# Shaping a minibinder against a CopC domain-containing protein

Our target is a CopC domain-containing protein from Stenotrophomonas.

Target sequence: MSHSLFRPASLAVLMFGLAAAPWALAHPSLVRSSPAAGATVAPANQIELQFSERVLPRATRIELRMAHGRLQMAIPTASQQVSADGHTLRAGFEAPLSAGEYHLQWRAVGQDSHPITGDYRFTVK

Starting binder sequence: DDDEDLKVIEEIRKFVIKIIKLAAKLKDYKLIIFMIKFFIRLVELYEDGLISSKTIKQYLEIIKEVYKKVKKEANQ

Modelled complex:
């Protein structure tokens, strides 16, 4: 009986924590990508990254490098555009990616202007 | 402009050859093959009209950076 009656502060903390949670979750994260991290894929001329929330188009970008041992060679993109709904970055290439190992570095900036970065690798056969 | 694009591609070729010579010194035969395949693919894209002058110029800067890194490694 006394345990449930003497815990009103726990409910208030939960209510305040819930009210603050939207700010703590404002940072974008990578939900999925094509090619997926660690995947081996056929040659394609497009890469897609899907983020958990809207990202700022002019501040959200990738860099792609083809790896050879410790050396990495940058691969220019023809375009990088964020979708109308703000959740998807599409990077286009002028021709299909050559066979090899790739490292993708991404930077996303959410509506609160906080930049988040990440990277992953994939293989083209 | 085709004449300017060809001049840039020739500059890329010169750097590719320099990288291949350094890779031979390092006995990095996979790097030699990688550079040959890169240049063959670049020429194919140019001949097929699938690569822009902007991207050709970007590859010149990229290959210069690769050369700088491989040269640093070869001199250690």
């Amino acid at each position: 009986m006394s345990h449930s009656l003497f815990r009103p502060a726990s409910l208030a903390v939960l209510m305040f924590g819930l009210a603050a949670a939207p700010w703590a979750l404002a940072h974008p994260s990578l939900v999925r990508s094509s090619p997926a991290a660690g995947a081996t894929v056929a040659p394609a001329n497009q890469i897609e990254l899907q983020f958990s929330e809207r990202v700022l188009p002019r501040a959200t970008r990738i860099e792609l490098r083809m790896a050879h041992g410790r050396l990495q060679m940058a691969i220019p993109t023809a375009s990088q555009q964020v979708s109308a709904d703000g959740h998807t970055l599409r990077a286009g290439f002028e021709a299909p990616l050559s066979a090899g190992e790739y490292h993708l570095q991404w930077r996303a900036v959410g509506q609160d202007s906080h930049p988040i970065t990440g990277d992953y690798r994939f293989t083209v056969k | 402009d085709d004449d300017e694009d060809l001049k840039v591609i020739e500059e890329i070729r010169k750097f590719v050859i320099k990288i291949i010579k350094l890779a031979a010194k390092l006995k990095d035969y996979k790097l030699i093959i990688f550079m040959i395949k890169f240049f063959i693919r670049l020429v194919e894209l140019y001949e097929d009209g699938l690569i822009s002058s902007k991207t050709i110029k970007q590859y010149l800067e990229i290959i210069k950076e690769v050369y700088k890194k491989v040269k640093k490694e070869a001199n250690q």

Every structure and outcome here comes from computation, not from measurement.

## 1. V66A and E73R

We begin at binder Val66, which grazes target Met73, and binder Glu73, which forms a salt bridge with target Arg70. With V66A and E73R, we get a far looser predicted binder than the parent, our best design so far. Arg73 now puts positive charge beside target Arg70. Repulsion is the likely problem, though we cannot separate the swaps.

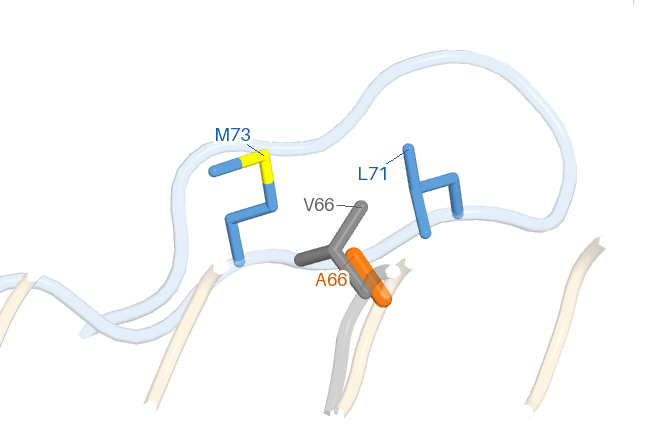
V66A near target Leu71 and Met73, with the old side chain gray, the new one orange and target residues blue. Dashes in these pictures mark polar contacts in a single prediction; the text goes by what most predictions agree on, which may be fewer bonds.

## 2. L31M and F38Y

In binder helix 2, Leu31 packs against target His68 and Leu71, and its backbone hydrogen-bonds to that histidine. Binder Phe38 rests on target Met73. So, the L31M, F38Y variant versus the parent: predicted binding is weaker. Tyr38 keeps its contact, but Met31 loses the histidine, which may explain the drop.

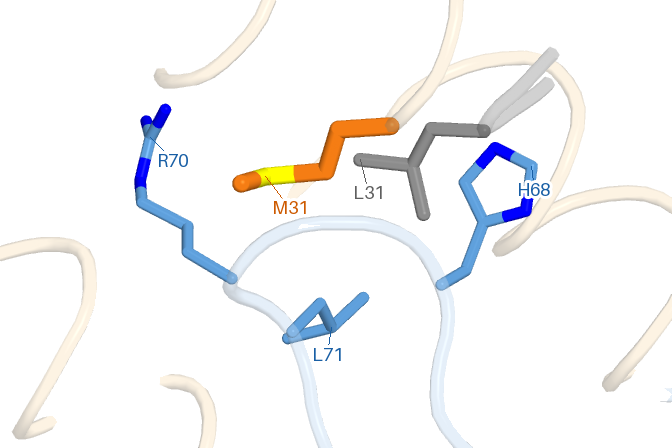
L31M beside target His68, Arg70 and Leu71.

## 3. L50F and Y59H

Binder Leu50, in a loop, brushes target Glu94, while Tyr59 in binder helix 3 lies against target Pro76. We try L50F with Y59H; the computed verdict is strongly detrimental. No reliable bound arrangement emerges. Perhaps histidine covers the proline poorly, but either swap could be responsible.

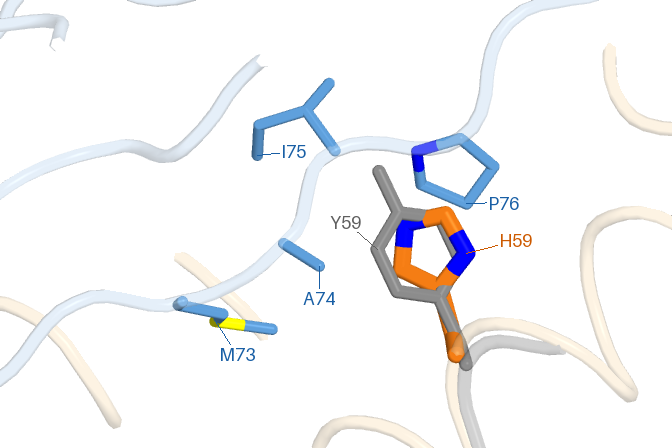
Y59H laid onto the parent's pose, near target Met73, Ala74, Ile75 and Pro76.

## 4. Q76E

The binder's last residue, Gln76, makes no lasting target contact. Predicted binding after Q76E is about the same. Glutamate finds no partner either, presumably why its charge matters little. We keep the parent.

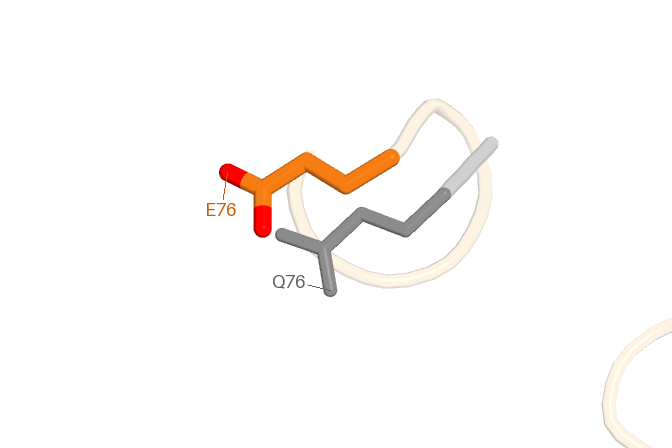
Q76E, with no target residue close enough to draw.

## 5. V66A, K69Q and E73D

Along binder helix 3, Val66 skims target Met73, Lys69 just reaches target Leu71 and Gln72, and Glu73 pairs with target Arg70. Together, V66A, K69Q and E73D appear to improve predicted binding, and this variant becomes the parent.

Ala66 settles against the methionine, and Asp73 preserves the salt bridge. Gln69 packs against target Leu71 and hydrogen-bonds to the backbone of target Gln72. Shorter side chains may let the helix sit closer, though the credit belongs to the set.

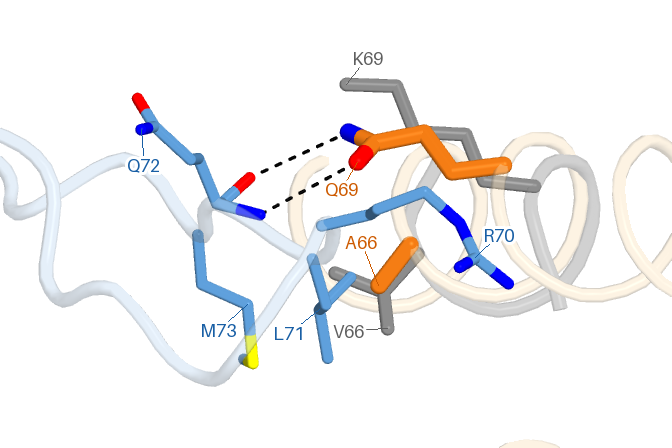
K69Q and V66A facing target Arg70, Leu71, Gln72 and Met73.

## 6. L31A, S52D and V70T

Binder Leu31 leans on target His68, binder Ser52 hydrogen-bonds to target Glu94, and binder Val70 grazes target Leu71. This time we evaluate L31A, S52D and V70T, and the result is predicted to bind far more loosely than the parent. It cannot be placed with confidence. Plausibly, alanine gives up packing while aspartate repels the target's glutamate.

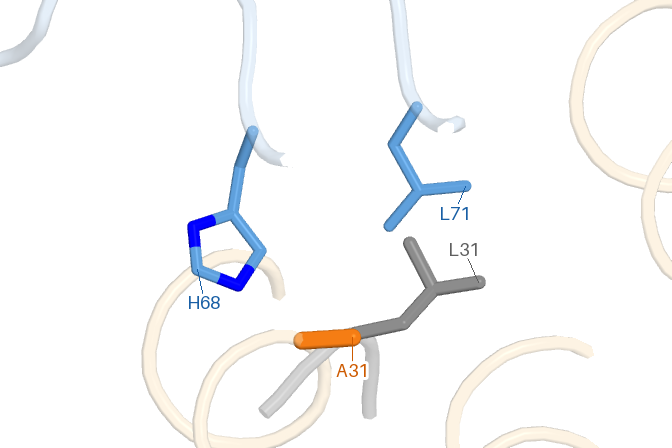
L31A near target His68 and Leu71.

## 7. K30R, F34Y and L50D

Binder Phe34 nestles among target Met66, His68, Leu71 and Met73. Binder Lys30 and Leu50 make only glancing contacts, the first with target His68, the second with target Glu94 and Ala95. So, K30R, F34Y and L50D versus the parent: modelled binding is much weaker.

Tyr34 retains only the methionines, while Arg30 and Asp50 remain marginal. A hydroxyl may suit this greasy patch poorly, and an acid near target Glu94 may add to the cost.

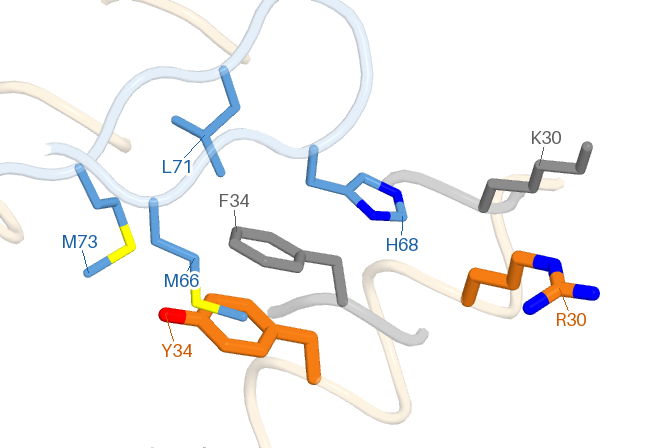
F34Y and K30R with target Met66, His68, Leu71 and Met73.

## 8. K30S

Binder Lys30 scarcely reaches target His68. We test K30S alone; the computed verdict is beneficial, and we carry it forward. Ser30 hydrogen-bonds to the histidine through both backbone and side chain. A short polar residue probably fits this spot better than a long, flexible, charged one.

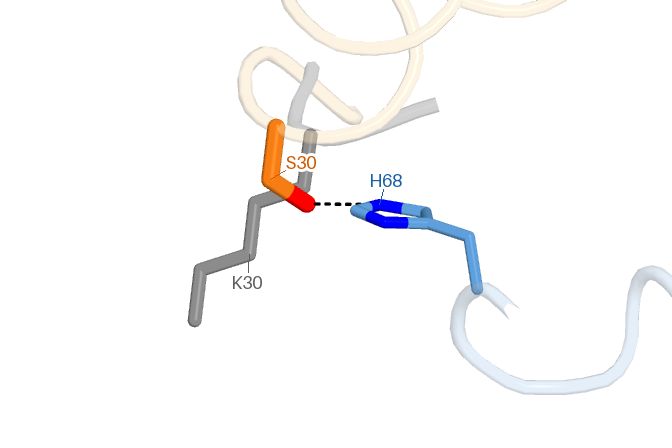
K30S beside target His68.

## 9. R41A

Arg41, in binder helix 2, lightly touches target Pro96 and Ser98. Predicted binding after R41A is weaker. Alanine has no steady contact, but losing such faint touches does not clearly explain the result.

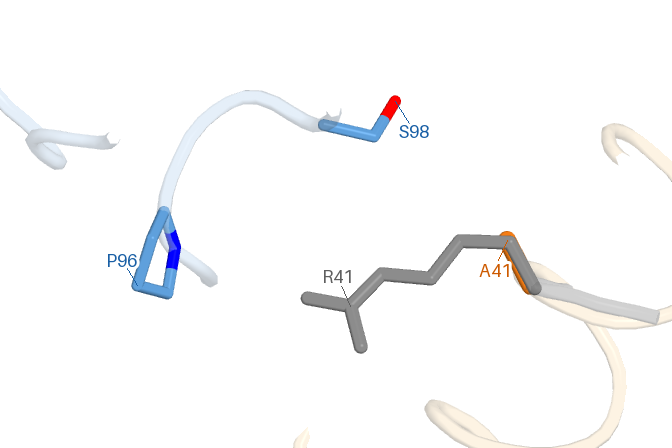
R41A near target Pro96 and Ser98.

## 10. L31F and D73S

Binder Leu31 holds target His68 by packing and a backbone hydrogen bond, while binder Asp73 pairs with target Arg70. L31F with D73S appears to impair predicted binding severely. Phe31 packs against target His68 and Leu71, but binder positions 30 and 31 lose their backbone bonds, and binder Phe34 leaves that leucine. The salt bridge disappears too, so both swaps may contribute.

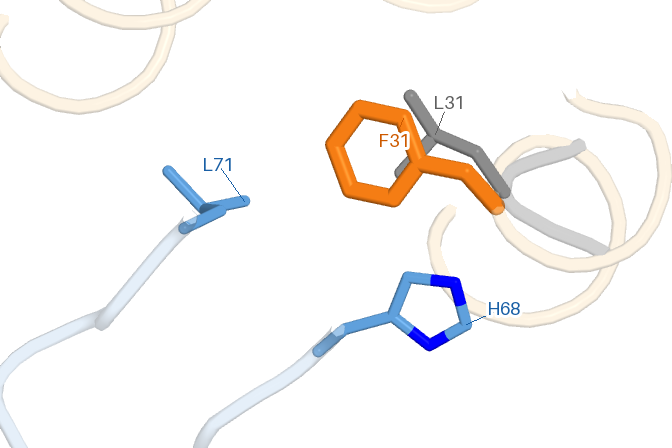
L31F beside target His68 and Leu71.

## 11. R41Q and T55D

Binder Arg41 skims target Pro96 and Ser98. Binder Thr55 sits against target Pro76 and hydrogen-bonds to target Glu94. Here we evaluate R41Q with T55D, and get a far looser predicted binder than the parent. There is no dependable pose to inspect, but turning a hydrogen-bond donor into an acid beside glutamate is a likely liability.

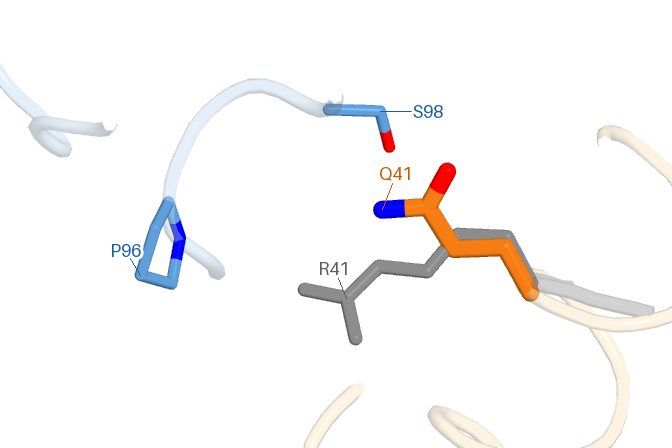
R41Q laid onto the parent's pose, near target Pro96 and Ser98.

## 12. F34L and D73R

Binder Phe34 spans target Met66, His68, Leu71 and Met73, and binder Asp73 bridges to target Arg70. So, F34L and D73R versus the parent: the variant is expected to bind more weakly.

Leu34 keeps only the histidine, the salt bridge breaks, and binder Ser30 loses its backbone bond. Binder Asp28 and Met35 pick up target His68 and Met73, respectively, apparently without making up the difference.

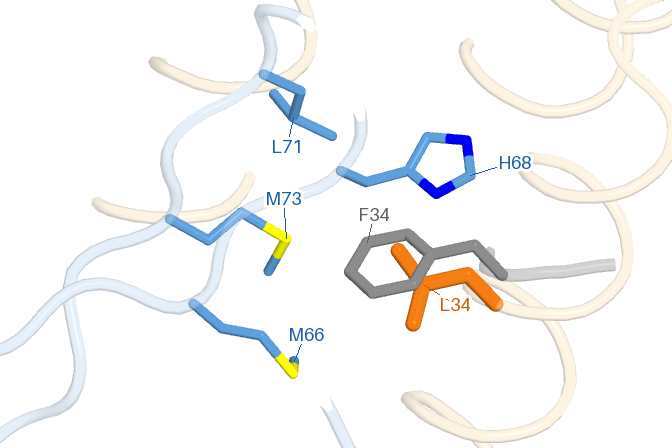
F34L among target Met66, His68, Leu71 and Met73.

## 13. A66V

Binder Ala66 rests on target Met73. We restore the original residue with A66V; the computed verdict is essentially inconsequential, so alanine stays. Valine packs against target Leu71 as well as Met73. Either small side chain seems to fit, suggesting that variant 5 owes more to its other swaps.

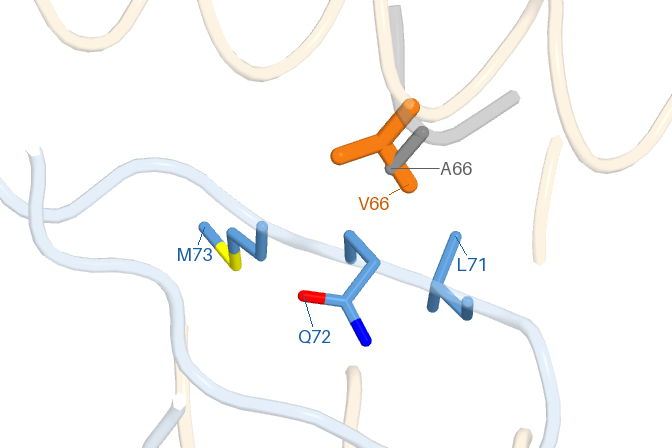
A66V facing target Leu71, Gln72 and Met73.

## 14. Q69L

Binder Gln69 lies against target Leu71 and hydrogen-bonds to the backbone of target Gln72. Predicted binding after Q69L is much weaker. Leucine keeps the packing, but its side chain cannot make the bond. With just one swap, we have good reason to think that bond matters.

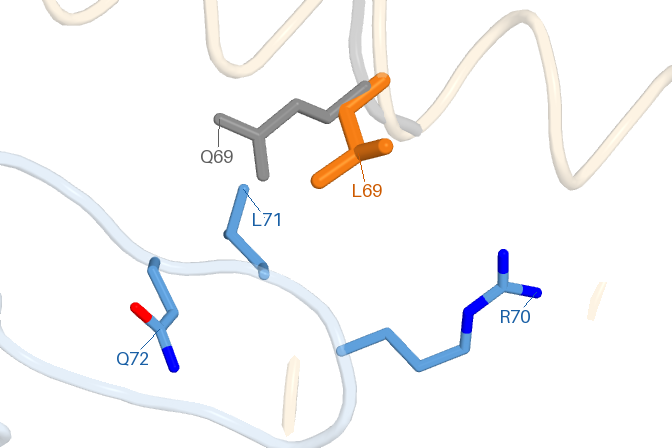
Q69L alongside target Arg70, Leu71 and Gln72.

## 15. A66L

We return to binder Ala66, on target Met73. A66L appears to impair modelled binding. Leucine only brushes target Leu71, Gln72 and Met73. Despite new contacts elsewhere, binder Ser30 loses its backbone bond and binder Phe34 loses target Leu71. The extra bulk probably shifts the interface.

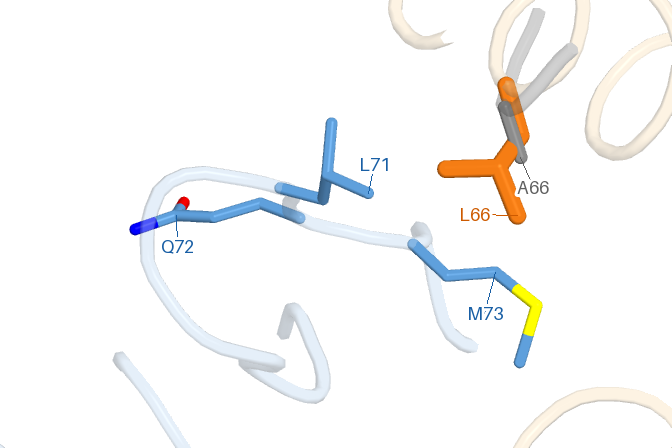
A66L near target Leu71, Gln72 and Met73.

## 16. L50I and I62V

Binder Leu50 grazes target Glu94, and binder Ile62 covers target Met73, Ala74 and Pro76. Now we evaluate L50I with I62V, and get a tighter predicted binder than the parent, so we keep both. Ile50 packs against target Ala95, while Val62 gives up only the proline. The loop's new packing may help, though neither swap is tested alone.

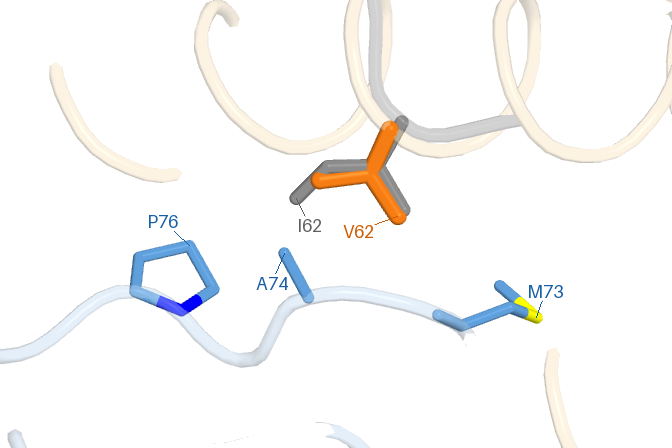
I62V beside target Met73, Ala74 and Pro76.

## What this target wants

Our best design is variant 16, carrying K30S, L50I, I62V, V66A, K69Q and E73D. Its interface is confidently modelled, and it is predicted to bind far better than the start.

Final sequence: DDDEDLKVIEEIRKFVIKIIKLAAKLKDYSLIIFMIKFFIRLVELYEDGIISSKTIKQYLEVIKEAYKQVKKDANQ

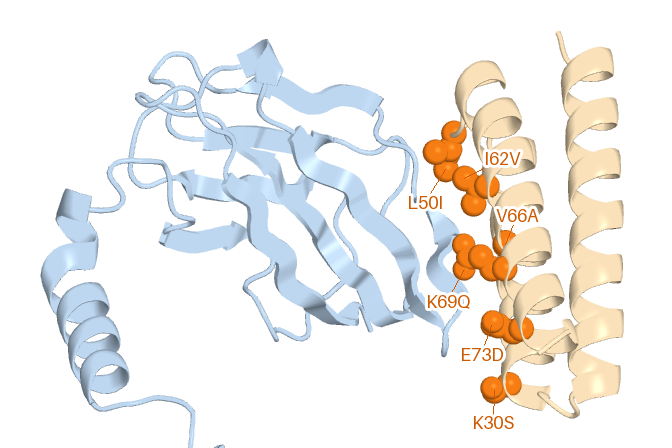
The final complex, with the target pale blue, the binder pale orange and side chains that differ from the start as orange spheres.

The predictions favor hydrophobic cover around target Met73: binder Phe34 and Phe38, valine at 62, and alanine or valine at 66. Binder Gln58 and Tyr59 extend the packing to target Pro76, and binder Leu45 and Ile50 to target Ala95.

Around that, they favor specific polar partners. Binder Ser30 and the Leu31 backbone meet target His68, binder Gln69 meets the backbone of target Gln72, and an acid at binder 73 meets target Arg70. The hydroxyls of binder Ser52 and Thr55 serve target Glu94. Binder Arg41 seems worth keeping, for unclear reasons.

And what should we avoid? Single swaps argue against leucine at binder 66 or 69. Combined swaps argue, less directly, against replacing binder Leu31 or Phe34, placing positive charge by target Arg70, or bringing acids near target Glu94.